# Designing a minibinder against bacterial dihydrofolate reductase

The target is bacterial dihydrofolate reductase: MKTSIVGFAKNMVIGKNQDMPWGHGLKDDLRHFKELTTGQAIIMGSKTYESLGRPLPNRQNIVISRTPSVIEGVTVVDSLDKAYAAVEPGRETFVIGGGQIYKLAMDTIDRIIATEVEGEYGGDVFFPPIDPSVWREVSREHHDADERNTHAFDFVTYERI

The starting minibinder is: MSDDDPPSAEAILANLVEIDEELPEEFGVESTDEDEDKIWDLFKEAGGKKSIYEAQVEYVRSQ

Predicted starting complex, target first:
Amino acid sequence: MKTSIVGFAKNMVIGKNQDMPWGHGLKDDLRHFKELTTGQAIIMGSKTYESLGRPLPNRQNIVISRTPSVIEGVTVVDSLDKAYAAVEPGRETFVIGGGQIYKLAMDTIDRIIATEVEGEYGGDVFFPPIDPSVWREVSREHHDADERNTHAFDFVTYERI
Amino acid sequence: MSDDDPPSAEAILANLVEIDEELPEEFGVESTDEDEDKIWDLFKEAGGKKSIYEAQVEYVRSQ
């Protein structure tokens, strides 16, 4: 199973100045990300890894980079196909960005697990359009804004038709 | 494939949840949602000059 996991607003924006456009106040979305990816494999671009500064624990960390490098606790490959081939048996695959990695993976993933945040925001990074002739919404769970979450959002799952 | 792809904010923010489990054991500091917000502020103030993990270490050591 290959899944892109992503948060975006109604206008498909995912990033603004290296932040989420709605800020970082969706604490339950952060826990949701951890719960889904723990024990699995995560695939990311090199700039995303540089911003993390260490591998996320309890997961297989795979970084796509054209620049050869050796990073302790990280599998470094130079293509998405090599990233998929590097996933250890028994692990699911999660594509976690950035925006170019999401775009590259769009033709190869089986599933999208989206956090759809209420509203439209300015920003400079976008998730690709989710074409309803290719993708079917299979579940939607609504969450109101509350003391842990500054905005309302839905957890949404899409599967390839 | 481009190495200049902007970083994923969600993946970076995912580190903050891991801070909750690591801070008490590694540095003897319990983390809260407030601690996560302060670490994020340090990361943003650095303007790309440090990782979120470096901001975490700096924060914990300042406590």

Every structure and outcome here is a computer prediction; nothing has been measured in the lab.

## Mutant 1

The binder takes three changes: Glu22Ala, Lys44Ile and Ser51Gln. Glu22 forms a salt bridge with target Arg54, Lys44 hydrogen-bonds to the backbone of target Asn17, and Ser51 grazes the target around Gly53.

The mutant ranks far lower than the starting design, which remains the incumbent. No reliable binding mode emerges, so the loss of polar anchors is only a plausible explanation.

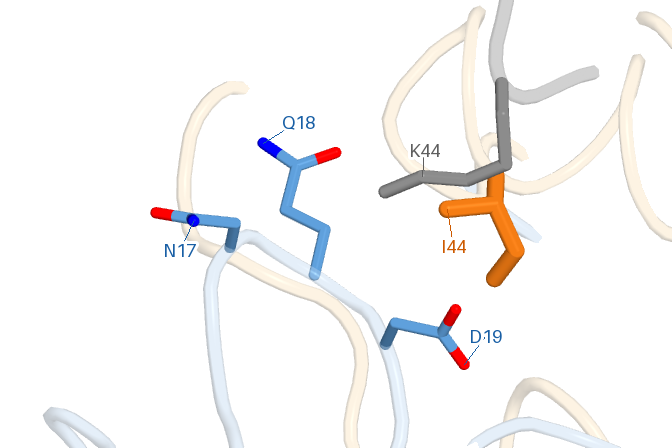
Lys44Ile, overlaid on the earlier pose near target Asn17, Gln18 and Asp19, with the old side chain gray, the new one orange and target residues blue. Only one of the repeated predictions is pictured each time, with dashes for its possible hydrogen bonds; the discussion ignores those that don't recur across predictions.

## Mutant 2

Next come Ala11Ser, Glu18Leu and Asp33Glu. On the binder's first helix, Ala11 rests against target Ile96, and Glu18 pairs with target Lys34 and Arg59. On the second, Asp33 pairs with target Arg31 and Arg148.

Predicted affinity is lower. The binder shifts, with Ser11 bonding to target Thr48 and Leu18 reaching target Leu52 and Leu56. These contacts apparently cannot replace the salt bridges lost at positions 18 and 33.

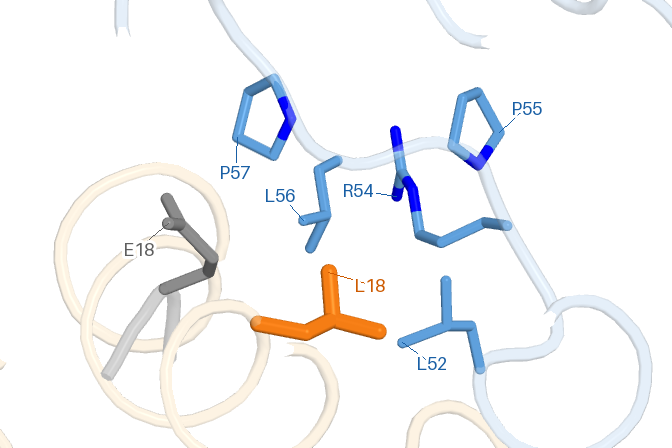
Glu18Leu near target Leu52, Arg54 and Leu56, with the old binder overlaid on the new pose.

## Mutant 3

This mutant combines Asp5Tyr, Glu18Val and Glu21Lys. Asp5, in the binder's opening loop, hydrogen-bonds to the target backbone at Gly98, Gln100 and Ile101. Both glutamates pair with target Lys34.

The modelled interface deteriorates. The pose moves, Tyr5 and Lys21 find no lasting partner, and Val18 only brushes target Pro57. Swapping acid for base beside a target lysine probably contributes.

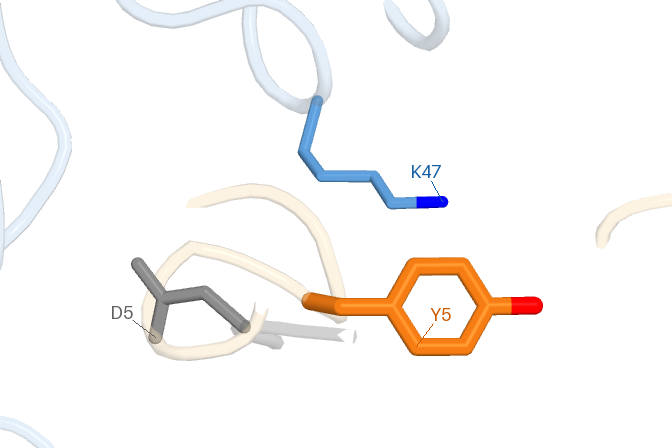
Asp5Tyr and target Lys47, with the old binder overlaid on the new pose.

## Mutant 4

Leu13Ser, Val17Tyr and Asp20Ala all fall on the first helix. Leu13 lies against target Met20 and His24, Val17 meets target Leu30, Arg31 and Lys34, and Asp20 skims that same arginine.

The binder is predicted to bind more weakly. Ser13 hardly reaches the target, while Tyr17 and Ala20 have no stable contacts, suggesting that useful nonpolar packing is gone.

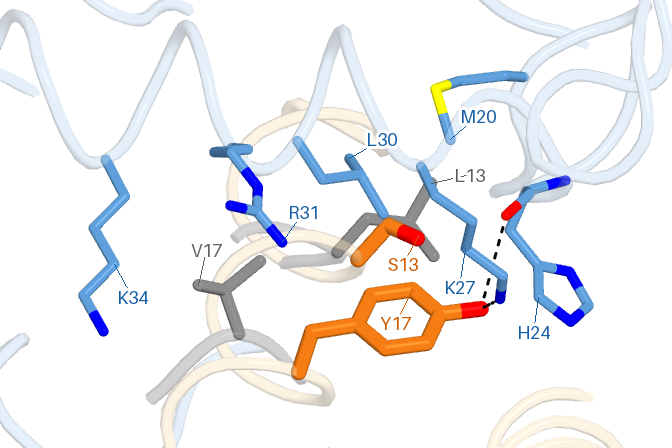
Val17Tyr and Leu13Ser near target Met20, His24, Leu30 and Arg31.

## Mutant 5

Here the changes are Pro6Ala, Glu36Gly and Tyr53Leu. Pro6 touches target Val125, and Glu36 pairs with target Lys27 and Arg31. Tyr53, on the third helix, covers target Gly53 and Arg54.

Predicted affinity is much lower, and the binder cannot be placed with confidence. Losing a rigid proline and putting glycine in a helix may loosen its structure, though the cause is uncertain.

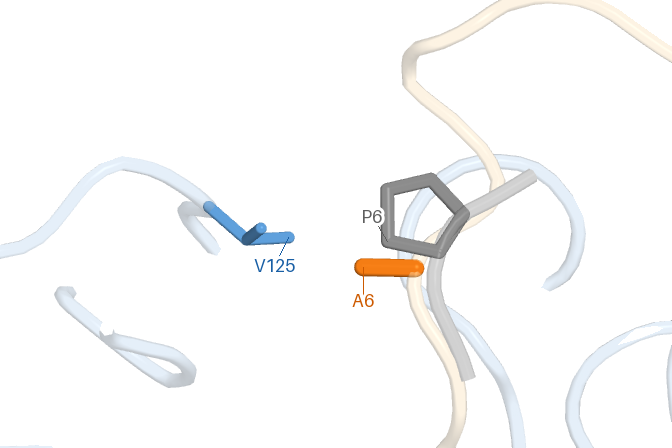
Pro6Ala and target Val125.

## Mutant 6

The binder now receives Glu10Arg, Leu13Tyr and Asp37Glu. Glu10 sits among target Val6, Met20 and Phe33, close to the like charge of target Asp29. Leu13 contacts target Met20 and His24, and Asp37 engages target His24 and Lys27.

This mutant ranks far higher and becomes the incumbent, carrying all three changes forward. Arg10 forms a salt bridge with target Asp29 and a hydrogen bond with target Thr115. Tyr13 extends to target Leu30, and Glu37 both bonds to and leans on target His24. Turning repulsion into attraction is an appealing explanation, but the changes cannot be credited separately.

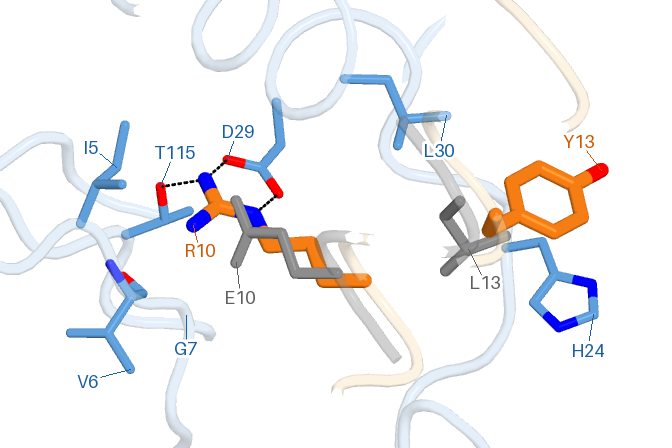
Glu10Arg and Leu13Tyr near target Val6, His24, Asp29, Leu30 and Thr115.

## Mutant 7

Ala14Asn and Glu18Gln accompany a reversion, Glu37Asp. In the incumbent, Ala14 touches target Phe33, Glu18 pairs with target Arg59, and Glu37 holds target His24.

Predicted affinity is lower. Asn14 keeps its contact, but Gln18 offers only a neutral hydrogen bond and the shorter Asp37 disengages. Both charge and reach may matter.

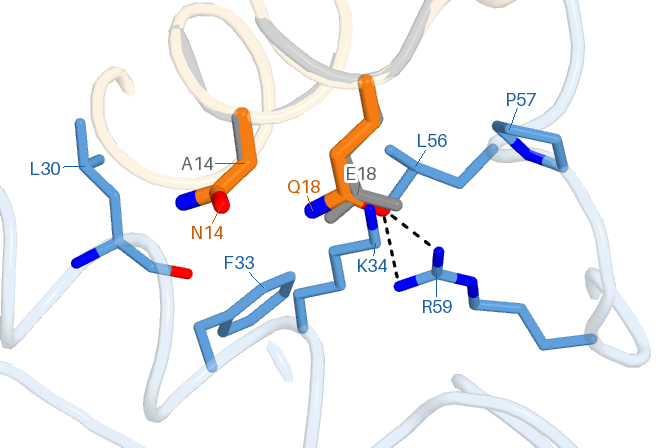
Glu18Gln and Ala14Asn near target Phe33, Lys34 and Arg59.

## Mutant 8

This set is Tyr13Leu, Asn15Ile and Lys44Thr. Tyr13 lies across target Met20, His24 and Leu30. Asn15 touches target Leu52 and Leu56 and bonds to the backbone of target Arg54, while Lys44 bonds to that of target Asn17.

The mutant ranks lower. Leu13 and Ile15 keep their predecessors' neighbours, but the hydrogen bonds from positions 15 and 44 disappear. Threonine is probably too short to stand in for lysine.

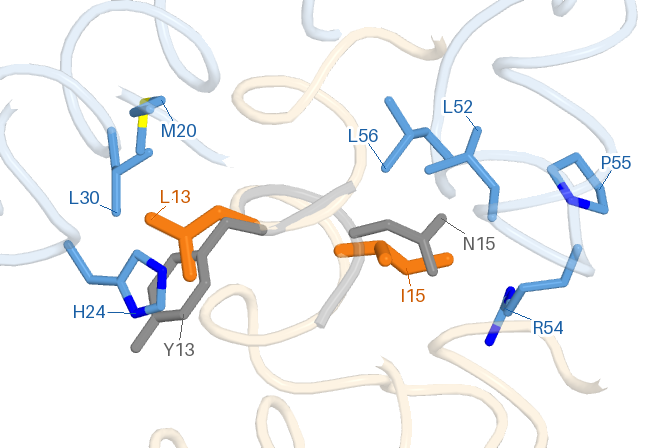
Asn15Ile and Tyr13Leu near target His24, Leu30, Arg54 and Leu56.

## Mutant 9

Lys44Thr returns with Tyr13Gln and Ala14Trp. At stake are Lys44's bond to target Asn17, Tyr13's packing around target Met20, and Ala14's contact with target Phe33.

The binder is predicted to bind far more weakly. Thr44 again disengages, Gln13 keeps the same neighbours, and Trp14 adds target Leu56. The contacts do not explain so large a drop, though tryptophan may crowd a space suited to alanine.

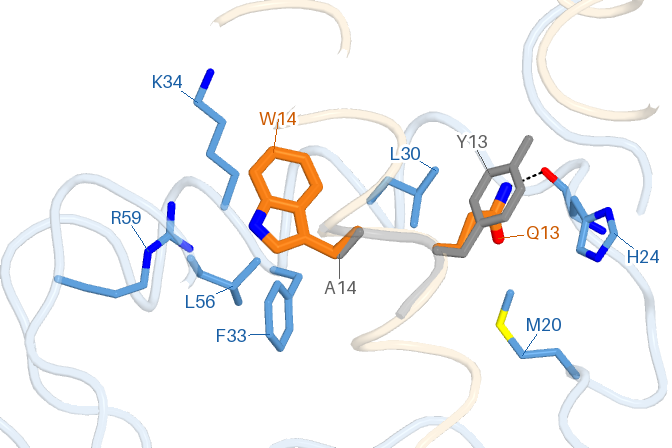
Tyr13Gln and Ala14Trp near target Met20, Leu30, Phe33 and Leu56.

## Mutant 10

Met1Ser, Tyr13Leu and Tyr53Arg span the binder. Met1 touches target Leu104, Tyr13 covers target Met20, His24 and Leu30, and Tyr53 lies against target Gly53 and Arg54.

The modelled interface deteriorates. Ser1 makes only glancing contacts, and Leu13 retains its partners. Arg53 keeps a backbone bond to target Leu52 but brings positive charge beside target Arg54, a likely penalty.

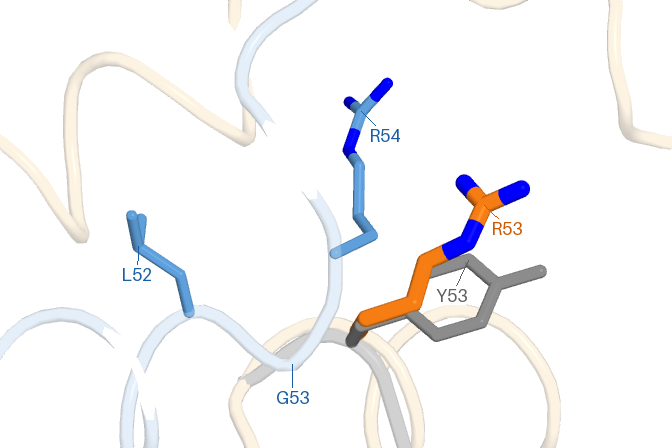
Tyr53Arg beside target Leu52, Gly53 and Arg54.

## Mutant 11

Three binder acids change through Asp5Glu, Glu21Val and Asp33Thr. Asp5 bonds to the target backbone at Gly99 and Gln100, while Glu21 and Asp33 pair with target Lys34 and Lys27, respectively.

Predicted affinity is lower. Glu5 loses the backbone bonds, Val21 has no steady partner, and Thr33 makes only a hydrogen bond to target Lys27. The target's lysines seem to favor charged partners.

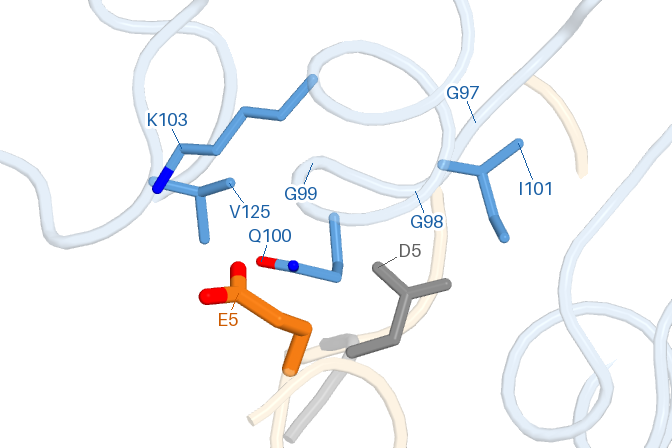
Asp5Glu near target Gly98, Gly99 and Gln100.

## Mutant 12

Next are Asp3Glu, Val17Asp and Lys44Ile. Asp3 and Val17 lightly touch target Lys47 and Leu30, respectively, and Lys44 bonds to target Asn17.

This mutant ranks lower. Glu3 stays peripheral, Asp17 finds no partner, and Ile44 just brushes target Gln18. Lost backbone bonds, from Lys44 and also from the binder's Asn15, may be responsible.

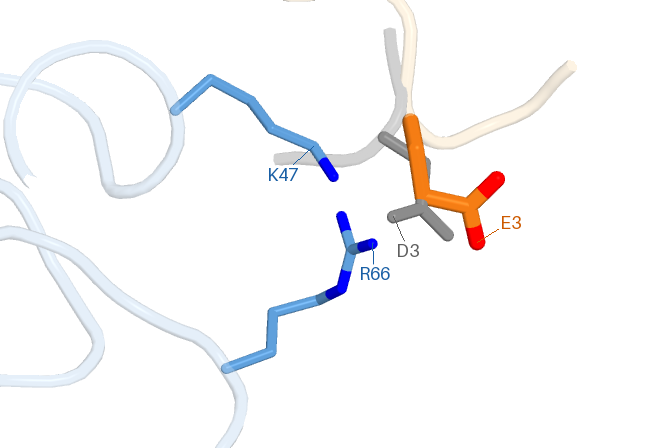
Asp3Glu near target Lys47 and Arg66.

## Mutant 13

Tyr13Ser comes with Glu18Trp and Asp33Tyr. Tyr13 spans target Met20, His24 and Leu30, while Glu18 and Asp33 pair with target Arg59 and Lys27, respectively.

The binder is predicted to bind more weakly. Trp18 spreads from target Phe33 to Arg59, and Tyr33 bonds to target Arg148, but Ser13 retains only target Leu30. The added bulk apparently fails to repay the lost salt bridges and packing.

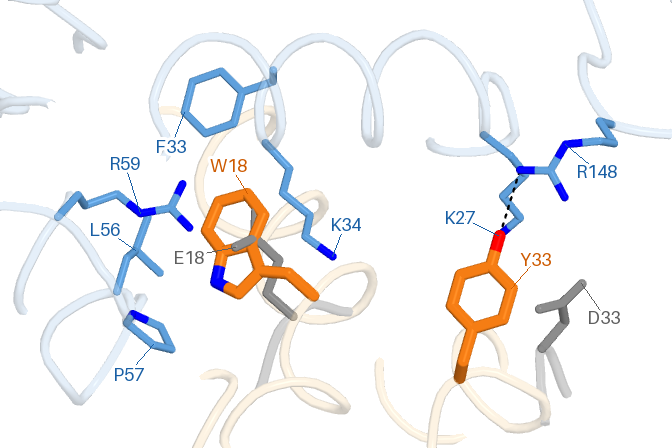
Glu18Trp and Asp33Tyr near target Lys27, Phe33, Arg59 and Arg148.

## Mutant 14

The first helix takes Asn15Ala, Ile19Phe and Phe27Tyr. Asn15 contacts target Leu52, Leu56 and the Arg54 backbone. Ile19 touches target Arg54, and Phe27 has no regular target contact.

The modelled interface improves, making this the incumbent with all three changes kept. Phe19 lies across target Arg54, Leu56 and Pro57, Ala15 still meets target Leu56, and Tyr27 stays out of the interface. The broader ring plausibly outweighs Asn15's lost hydrogen bond, perhaps helped by alanine's liking for helices.

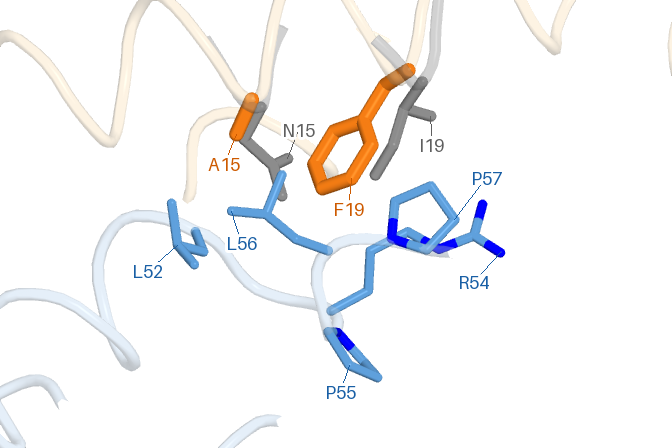
Ile19Phe and Asn15Ala beside target Arg54, Leu56 and Pro57.

## Mutant 15

This mutant carries Val17Phe, Glu18Arg and Glu37Tyr. Val17 grazes target Leu30, Glu18 pairs with target Arg59, and Glu37 bonds to target His24.

Predicted affinity is much lower. Phe17 gains packing on target Leu30 and Arg31, but Arg18 sits near that arginine's like charge and Tyr37 loses the hydrogen bond. The binder's Ala15 and Phe19 also leave target Leu56, so repulsion may be displacing the helix.

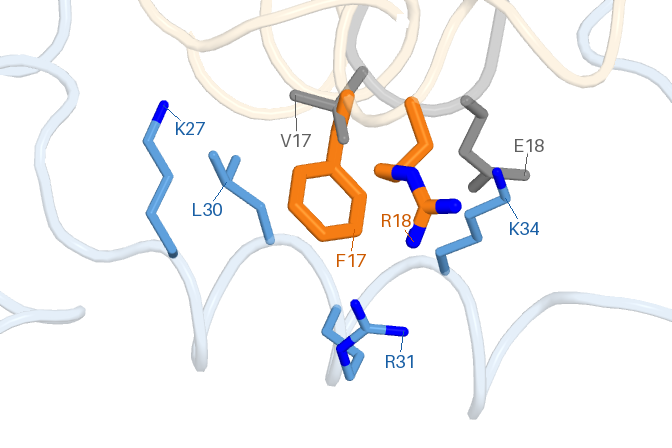
Glu18Arg and Val17Phe near target Leu30, Arg31 and Lys34, with the old binder overlaid on the new pose.

## Mutant 16

Now come Pro7Ser, Ala15Tyr and Phe19Trp. Pro7 rests on target Gln18 and Lys47, while Ala15 and Phe19 share target Leu56.

The mutant ranks lower. Tyr15 reaches target Leu52 as well, but Trp19 loses its hold and Ser7 makes only faint contacts. Two large rings a helical turn apart may compete for room.

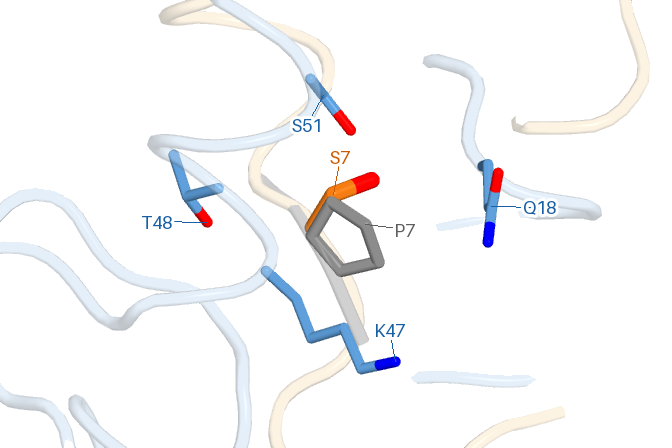
Pro7Ser near target Gln18, Lys47, Thr48 and Ser51.

## Mutant 17

Asp5Asn, Ser8Asp and Ile12Val cluster around the start of the first helix. Asp5 bonds to the backbone of target Gln100, Ser8 bonds to target Thr48 and Ile96, and Ile12 touches target Ser51 and Leu52.

The binder is predicted to bind more tightly, and all three changes enter the new incumbent. Asn5 touches the target only lightly, and Val12 keeps the same partners. Asp8 retains the backbone bond to target Thr48 and nestles against target Gly97 and Gly98. An acid may suit this glycine-rich stretch, though the contacts do not clearly explain the gain.

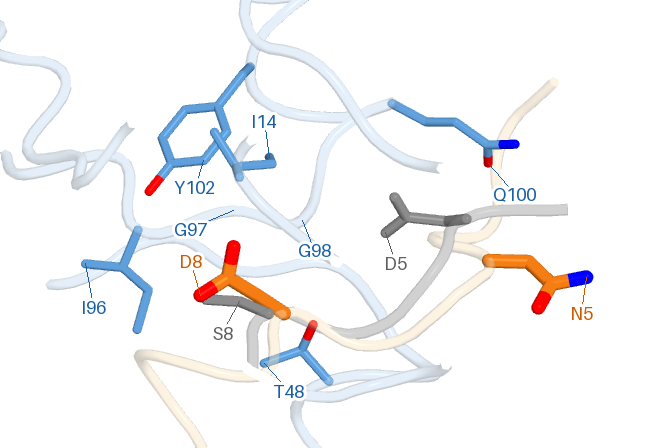
Ser8Asp and Asp5Asn near target Thr48, Gly97, Gly98 and Gln100.

## Mutant 18

Here Pro7Val joins Glu26Ile and Lys44Tyr. Pro7 contacts target Gln18, Lys47 and Ser51. Glu26 pairs with target Arg54, and Lys44 engages target Asn17 and Asp19.

The modelled interface deteriorates sharply. Val7 keeps only target Ser51, Ile26 disengages, and Tyr44 hydrogen-bonds to target Asp19 without a charge to offer. Lost salt bridges and a less rigid loop are likely contributors.

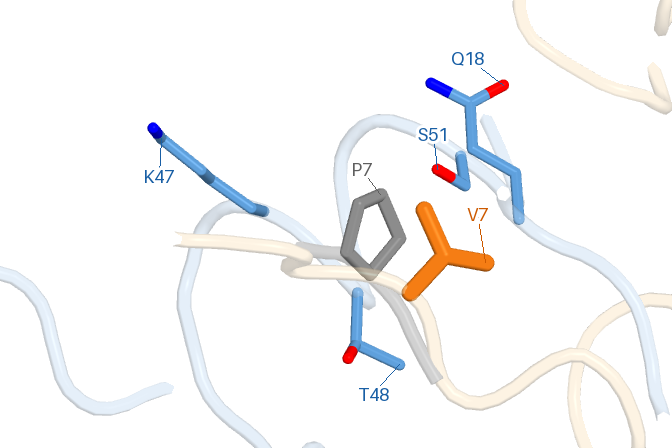
Pro7Val near target Gln18, Lys47, Thr48 and Ser51.

## What this target wants

The best design is mutant 17, which also carries the changes from mutants 6 and 14. It ranks far higher than the start, with a confidently predicted interface.

Its sequence is: MSDDNPPDARAVYAALVEFDEELPEEYGVESTDEDEEKIWDLFKEAGGKKSIYEAQVEYVRSQ

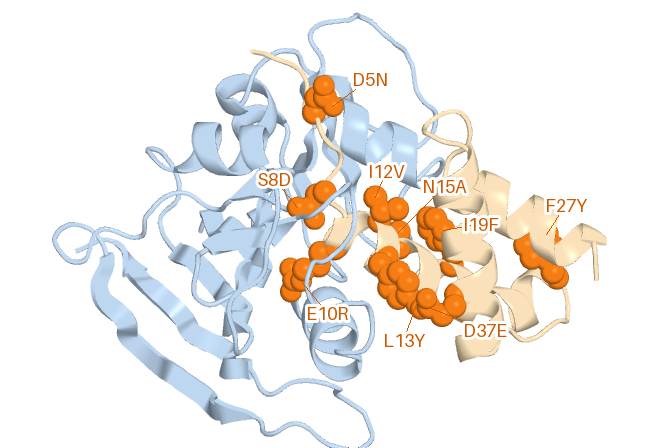
The final complex, with the target pale blue, the binder pale orange and side chains that differ from the start as orange spheres.

Because changes came in groups, individual preferences remain inferences. On the binder's first helix, the predictions favor Arg10 opposite target Asp29, Tyr13 across target Met20, His24 and Leu30, and Phe19 over target Arg54, Leu56 and Pro57. Between the rings, they favor small residues at positions 14 and 15.

Around this core, they favor complementary charge: acids at binder positions 18, 21, 26 and 33, facing target Arg59, Lys34, Arg54 and Lys27, respectively. On the second helix, Glu37 reaches target His24, while Lys44 and the never-varied Trp40 meet target Asp19. In the opening loop, the predictions favor keeping Pro6 and Pro7, with Asp8 beside the target's glycines.

They argue against positive charge near the target's basic residues, shrinking position 13, crowding positions 14 and 15, and trading Glu18 or Lys44 for uncharged side chains, even ones that touch more of the target.